# Substitutions in a minibinder against ClpS

The binder covers a largely helical surface of the Cytophagia Clp protease adaptor ClpS, where hydrophobic side chains lie among glutamates beside a short loop.

Target sequence: MRLSYKEQESVDVLEEVVEEDLCDLVVFNDDVNTFEHVINILMKVCKHSAEQAEQCTLLIHYKGKCTVKHGSFTELRPMCESILDAGITATVM

Starting binder, 89 residues: LKLSNKPTKLGNRIRLRVEAYPILLELMEKNGEVSFDDFMKEMFKRIKNKALGEKKDKIEEELKDEYGIIKSEDQMMAVAMAVGRIVSQ

Computed backbone of the complex, before any changes:
């Protein structure tokens, strides 16, 4: 079977667009932000419960970093940007 | 991170957890495990917090049976989180 030019581009795109990569949103310790600010931002942006945000924030402080959310890059990028806008160091990795 | 001076419920709860957790870390590093009784002794010696003192019996009642000997970082975190929760209620 031979695909037309248009059908072959559609098939090739579908074959290449396969799966979302599972990424981690990671937040890092700093000496500028308060525990309370980081907790509030995690609850607002990542939809953490207070208990979850408090535990993650202790890990950030004492272990240097914490994964605060798992998801696709497309889902995590705007969350990461919101955290960065709040003055907190974060990346998607 | 740093602690805020604001006397909020959140600020008070996280302050206790921030003060308790390093005691657990120190005892784990020194002894390879943490006796709950040793943790309680050091916590009440080092932390000056009226609400903590008022909740001593409840902390022992809820945690001592499960966490009599604390052997992992996960257990240390669970204990620190639980102390803050109990004192805040």
């Amino acid at each position: 079977m031979r695909l037309s030019y248009k059908e072959q581009e559609s098939v090739d795109v579908l074959e290449e667009v396969v799966e979302e990569d599972l990424c981690d949103l990671v937040v890092f310790n700093d000496d500028v932000n308060t525990f309370e600010h980081v907790i509030n931002i995690l609850m607002k942006v990542c939809k953490h419960s207070a208990e979850q945000a408090e535990q993650c924030t202790l890990l950030i402080h004492y272990k240097g970093k914490c994964t605060v959310k798992h998801g696709s890059f497309t889902e995590l990028r705007p969350m990461c940007e919101s955290i960065l806008d709040a003055g907190i160091t974060a990346t998607v990795m | 991170l740093k602690l805020s001076n604001k006397p909020t419920k959140l600020g008070n709860r996280i302050r206790l957890r921030v003060e308790a957790y390093p005691i657990l870390l120190e005892l784990m590093e020194k002894n390879g495990e943490v006796s709950f009784d040793d943790f309680m002794k050091e916590m009440f010696k080092r932390i000056k917090n009226k609400a903590l003192g008022e909740k001593k019996d409840k902390i022992e009642e809820e945690l001592k049976d499960e966490y009599g000997i604390i052997k992992s970082e996960d257990q240390m975190m669970a204990v620190a989180m639980a102390v803050g929760r109990i004192v805040s209620q």

All structures and outcomes here come from computational predictions assessed at the interface, and none is measured. Each variant makes one binder substitution in the best design so far and is compared with it.

## R17→N

Does R17→N, in helix 1, favour or disfavour binding?

Prediction: It disfavours binding. Arginine forms salt bridges with target E51 and E54, whereas neutral asparagine keeps only the packing against target L58. Binder R85 also loses its bridge to E51. Lost charge pairing probably explains the decline, and R17 stays.

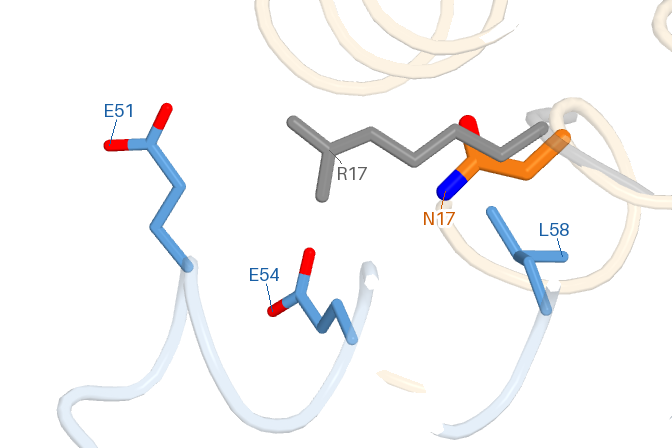
R17→N beside target E51, E54 and L58, with the old side chain gray, the new one orange and target residues blue. The close-ups each come from a single predicted structure, whose polar contacts are dashed; the text follows the consensus of the predictions, so the two can differ.

## Y21→D

How does Y21→D, in helix 1, affect binding strength?

Prediction: Modelled binding strength falls sharply. Tyrosine rests against target Y62, but the aspartate cannot be placed reliably. A small, charged group is presumably a poor replacement for an aromatic ring here, and Y21 stays.

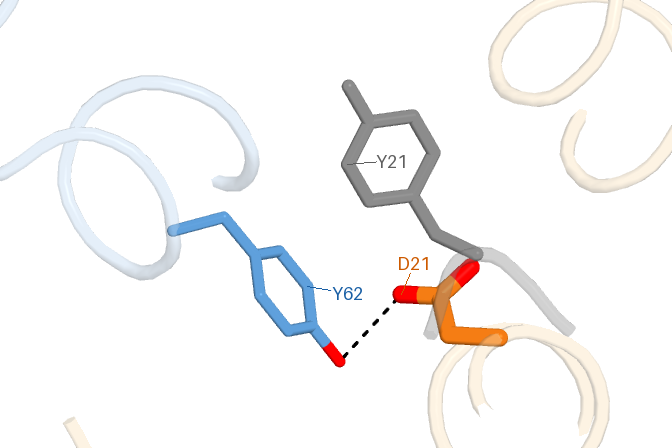
Y21→D beside target Y62.

## R13→E

Does R13→E, in helix 1, damage the interface?

Prediction: Yes, binding is expected to suffer. Arginine packs against target E54 and pairs with its charge, while glutamate brings a negative charge close to it, probably causing repulsion. Binder L25 gains contact with target Y62, but binder R17 loses its bridge to target E51. R13 is retained.

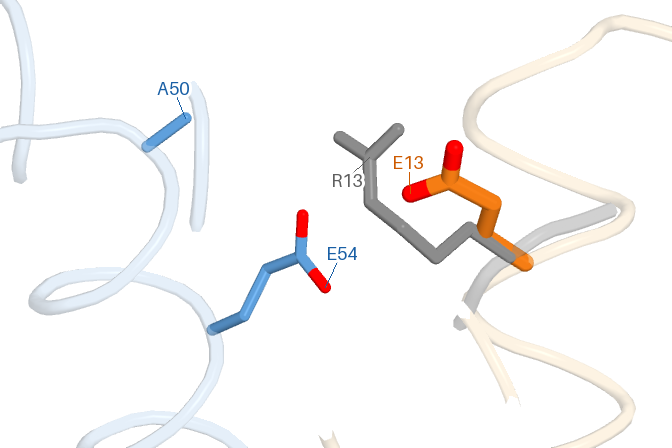
R13→E beside target A50 and E54.

## L1→R

Does L1→R, in the N-terminal loop, help or hinder binding?

Prediction: It strongly hinders modelled binding. Leucine nestles against target N33, F35, V38 and H61, while its backbone hydrogen-bonds to target N29, D30 and H61. Arginine finds no dependable position, suggesting that this partly hydrophobic site accommodates a long, charged side chain poorly. L1 stays.

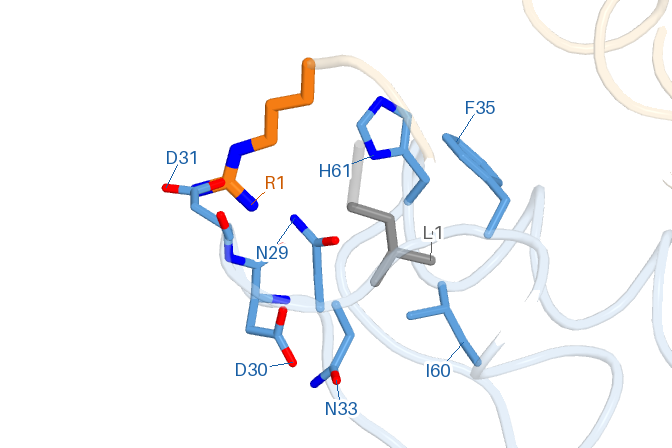
L1→R laid onto the earlier design's pose, near target N29, D30, N33, F35 and H61.

## G11→P

What is the impact of G11→P, in helix 1, on binding strength?

Prediction: Computed binding strength is about the same. Glycine only grazes target E36, and proline makes no lasting contact. Binder S4 and L25 gain contacts while binder L10, I14 and R17 lose some packing, changes that may offset each other. The substitution is not carried forward.

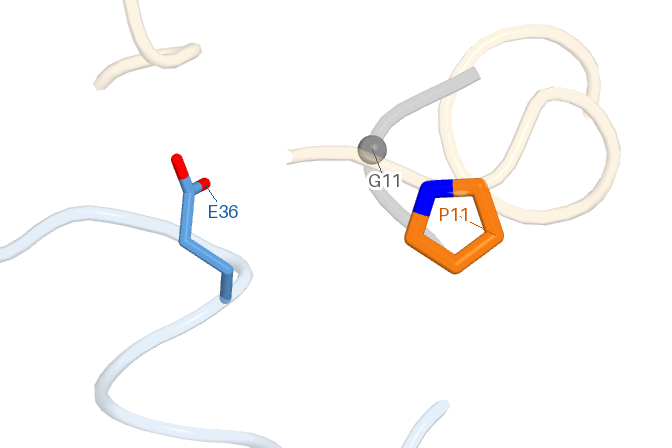
G11→P beside target E36.

## L10→R

Would L10→R, in helix 1, harm the interface?

Prediction: No, it is expected to benefit binding. Leucine lies against target E36, I39 and E54. Arginine keeps the E36 packing, adds a salt bridge to it and hydrogen-bonds to target N40, while binder L25 meets target Y62. These polar partners plausibly suit arginine, and this variant becomes the best design so far.

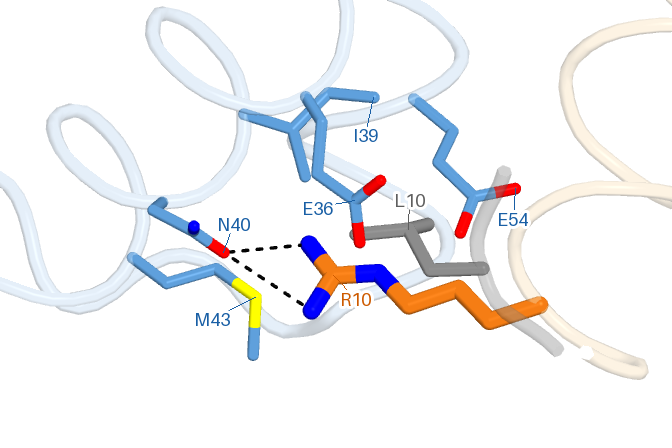
L10→R among target E36, I39, N40, M43 and E54.

## R17→G

Is R17→G, in helix 1, favourable or unfavourable for binding?

Prediction: It is strongly unfavourable. Without a side chain, the position loses its salt bridges to target E51 and E54 and hardly reaches target L58. Binder R10 also lets go of target E36. As with asparagine, missing charge is a likely cause, and glycine may additionally loosen the helix. R17 stays.

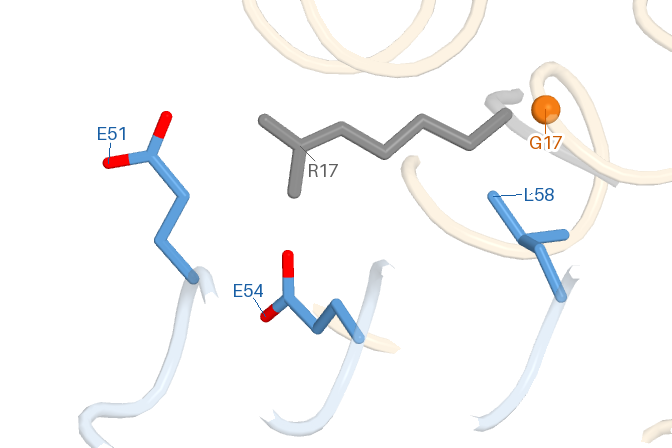
R17→G beside target E51, E54 and L58.

## V18→S

What does V18→S, in helix 1, do to binding strength?

Prediction: Expected binding strength drops greatly. Like valine, serine touches target F35 and makes a backbone hydrogen bond to target Y62, so its own contacts do not explain the drop. Elsewhere, binder R10 loses target E36 and binder M81 loses target E54, hinting at an indirect effect. V18 is retained.

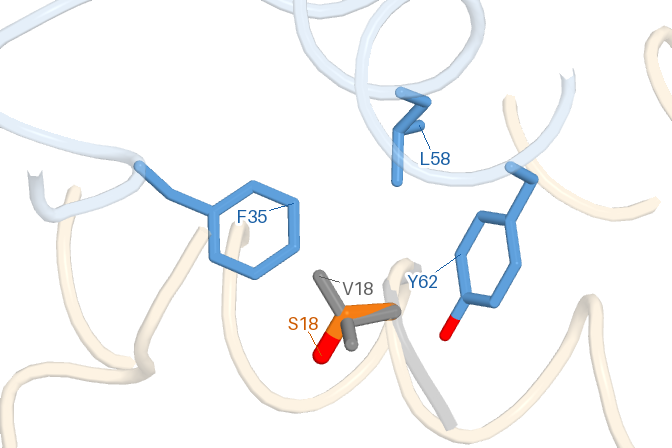
V18→S beside target F35, L58 and Y62.

## I14→V

Does the interface suffer with I14→V, in helix 1?

Prediction: Yes, modelled binding weakens. Isoleucine reaches target F35, I39 and E54, but valine, one carbon smaller, reaches only F35. Binder L25 also parts from target Y62. The extra reach appears to help fill the gap between the proteins, and I14 stays.

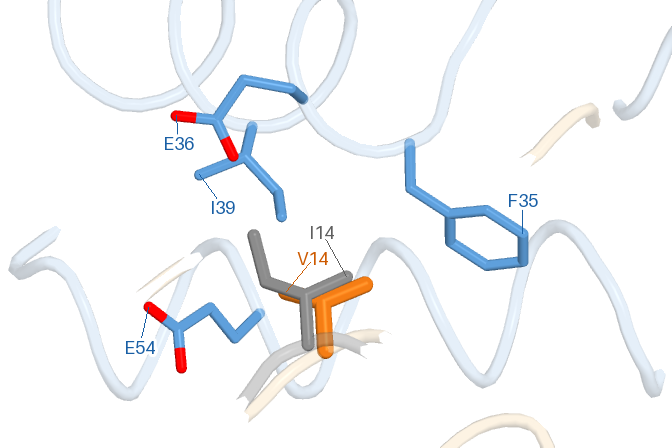
I14→V among target F35, E36, I39 and E54.

## V18→I

Does V18→I, in helix 1, favour or disfavour binding?

Prediction: It strongly disfavours binding. The contacts with target F35 and Y62 persist, yet binder R10 separates from target E36 and binder L25 from Y62. Since both serine and isoleucine fare badly, valine's particular size and shape may matter for seating the helix. V18 stays.

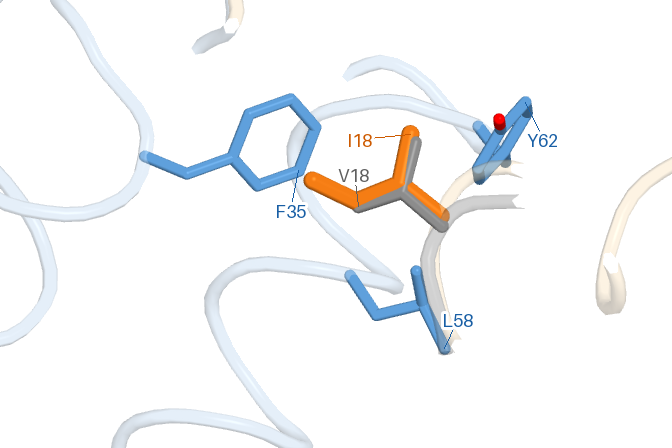
V18→I beside target F35, L58 and Y62.

## R10→H

How does binding strength respond to R10→H, in helix 1?

Prediction: Computed binding strength decreases steeply. Arginine's salt bridge to target E36 and hydrogen bond to target N40 disappear, and histidine merely brushes E36, although binder K2 gains contact with target T34. Shorter and mostly neutral, histidine seems to supply neither arginine's polar bonds nor leucine's packing. R10 is kept.

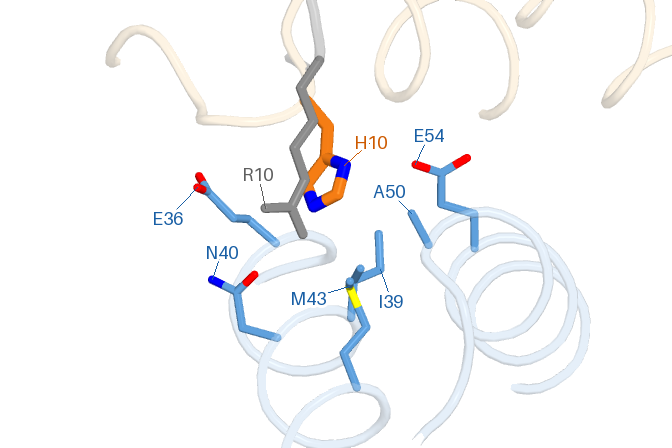
R10→H among target E36, I39, N40 and M43.

## M81→S

Would M81→S, in helix 4, damage the interface?

Prediction: Yes, binding is expected to suffer greatly. Methionine stretches across target E51, E54 and Q55, whereas serine offers just a hydrogen bond to E51. Even polar residues have carbon-rich stems to pack against, and the new bond apparently cannot replace that coverage. M81 stays.

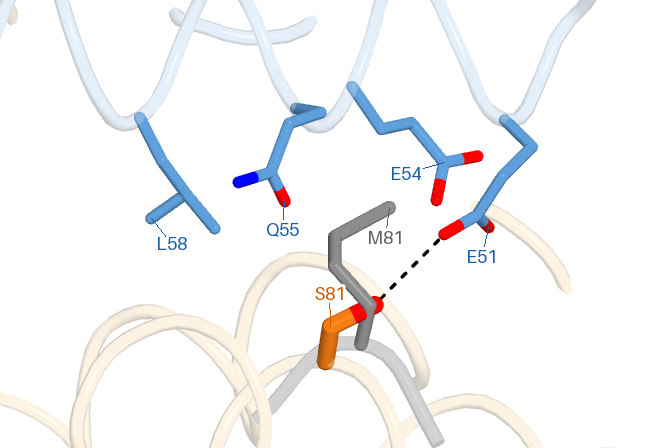
M81→S among target E51, E54, Q55 and L58.

## P22→D

Does P22→D, in helix 1, help or hinder binding?

Prediction: It helps modelled binding. Proline leans on target Y62, while aspartate hydrogen-bonds to it. Binder R13 and I14 gain packing against target E54 and L58 respectively, binder R10 trades target E36 for M43, and binder L25 leaves Y62. The new bond and the resettled packing may both contribute. This variant, carrying R10 and D22, becomes the best design so far.

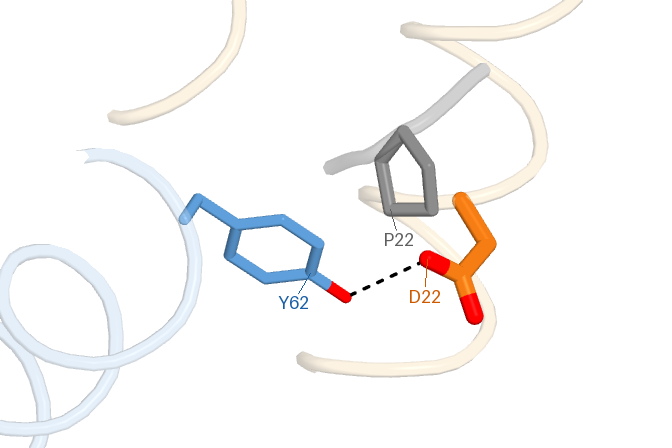
P22→D beside target Y62.

## M81→A

What is the impact of M81→A, in helix 4, on binding strength?

Prediction: Modelled binding strength falls a long way. Alanine maintains none of methionine's contacts with target E51, E54 and Q55. Binder R17 and M77 gain contacts, but binder R10, R13 and I14 lose some. Together with serine, this suggests that the position needs a long side chain. M81 is retained.

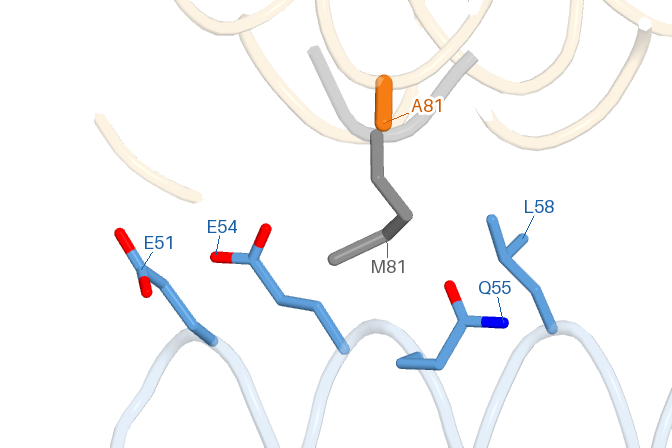
M81→A among target E51, E54, Q55 and L58.

## K2→R

Does K2→R, in the N-terminal loop, harm the interface?

Prediction: No, binding is expected to hold about level. Lysine's packing against target V32 gives way to a hydrogen bond with the backbone of target D31. Both residues keep the backbone hydrogen bonds to target N33 and F35, which may be this position's main contribution. K2 stays.

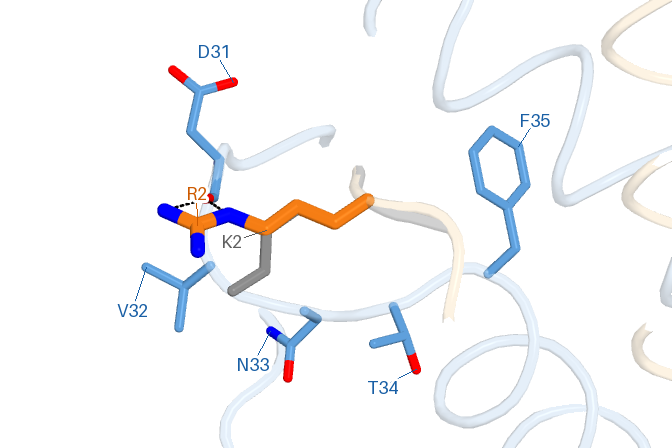
K2→R beside target D31, V32, N33, T34 and F35.

## R10→L

With binder D22 present, does R10→L, in helix 1, favour or disfavour binding?

Prediction: It does neither appreciably. Arginine's hydrogen bond to target N40 and contact with target M43 are exchanged for packing against target E36 and I39, and binder S4 gains a hydrogen bond to E36. Arginine already lacks its E36 salt bridge in this design, which may explain why leucine now matches it. R10 is kept.

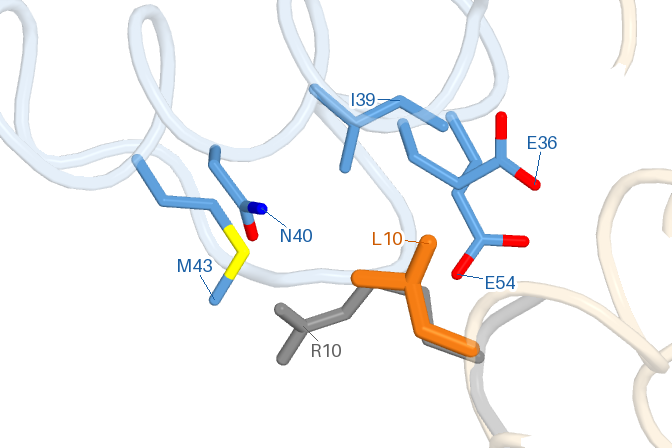
R10→L among target E36, I39, N40, M43 and E54.

## The final design

The overall best design combines L10→R and P22→D. It is predicted to be far better than the start, with a confidently modelled interface.

Final sequence: LKLSNKPTKRGNRIRLRVEAYDILLELMEKNGEVSFDDFMKEMFKRIKNKALGEKKDKIEEELKDEYGIIKSEDQMMAVAMAVGRIVSQ

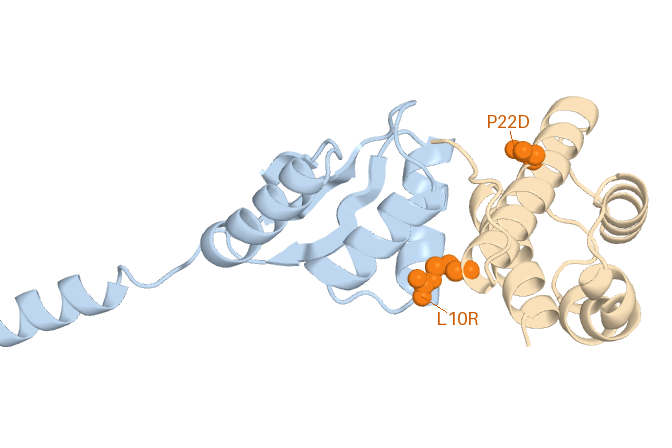
The final complex, with the target pale blue, the binder pale orange and the substituted side chains R10 and D22 as orange spheres.

## What does this target want from a binder?

The predictions favour an N-terminal leucine set against target F35, V38 and H61, with the binder's first two residues hydrogen-bonding through their backbone to the target's loop. They also favour well-fitted hydrophobic side chains on the binder: I14 and V18 against target F35, aromatic Y21 against target Y62, and long M81 across target E51, E54 and Q55.

Positive charge is preferred at binder positions 13 and 17, facing the target's acidic E51 and E54 patch. Aspartate at binder position 22 suits target Y62. Binder position 10 favours arginine, although leucine does about as well once D22 is present. Binder L3, E73, M77 and R85 also contact the target but are untested.

On the binder, the predictions argue against arginine at 1, histidine at 10, negative charge at 13 or 21, smaller side chains at 14, 17 or 81, and either serine or isoleucine at 18.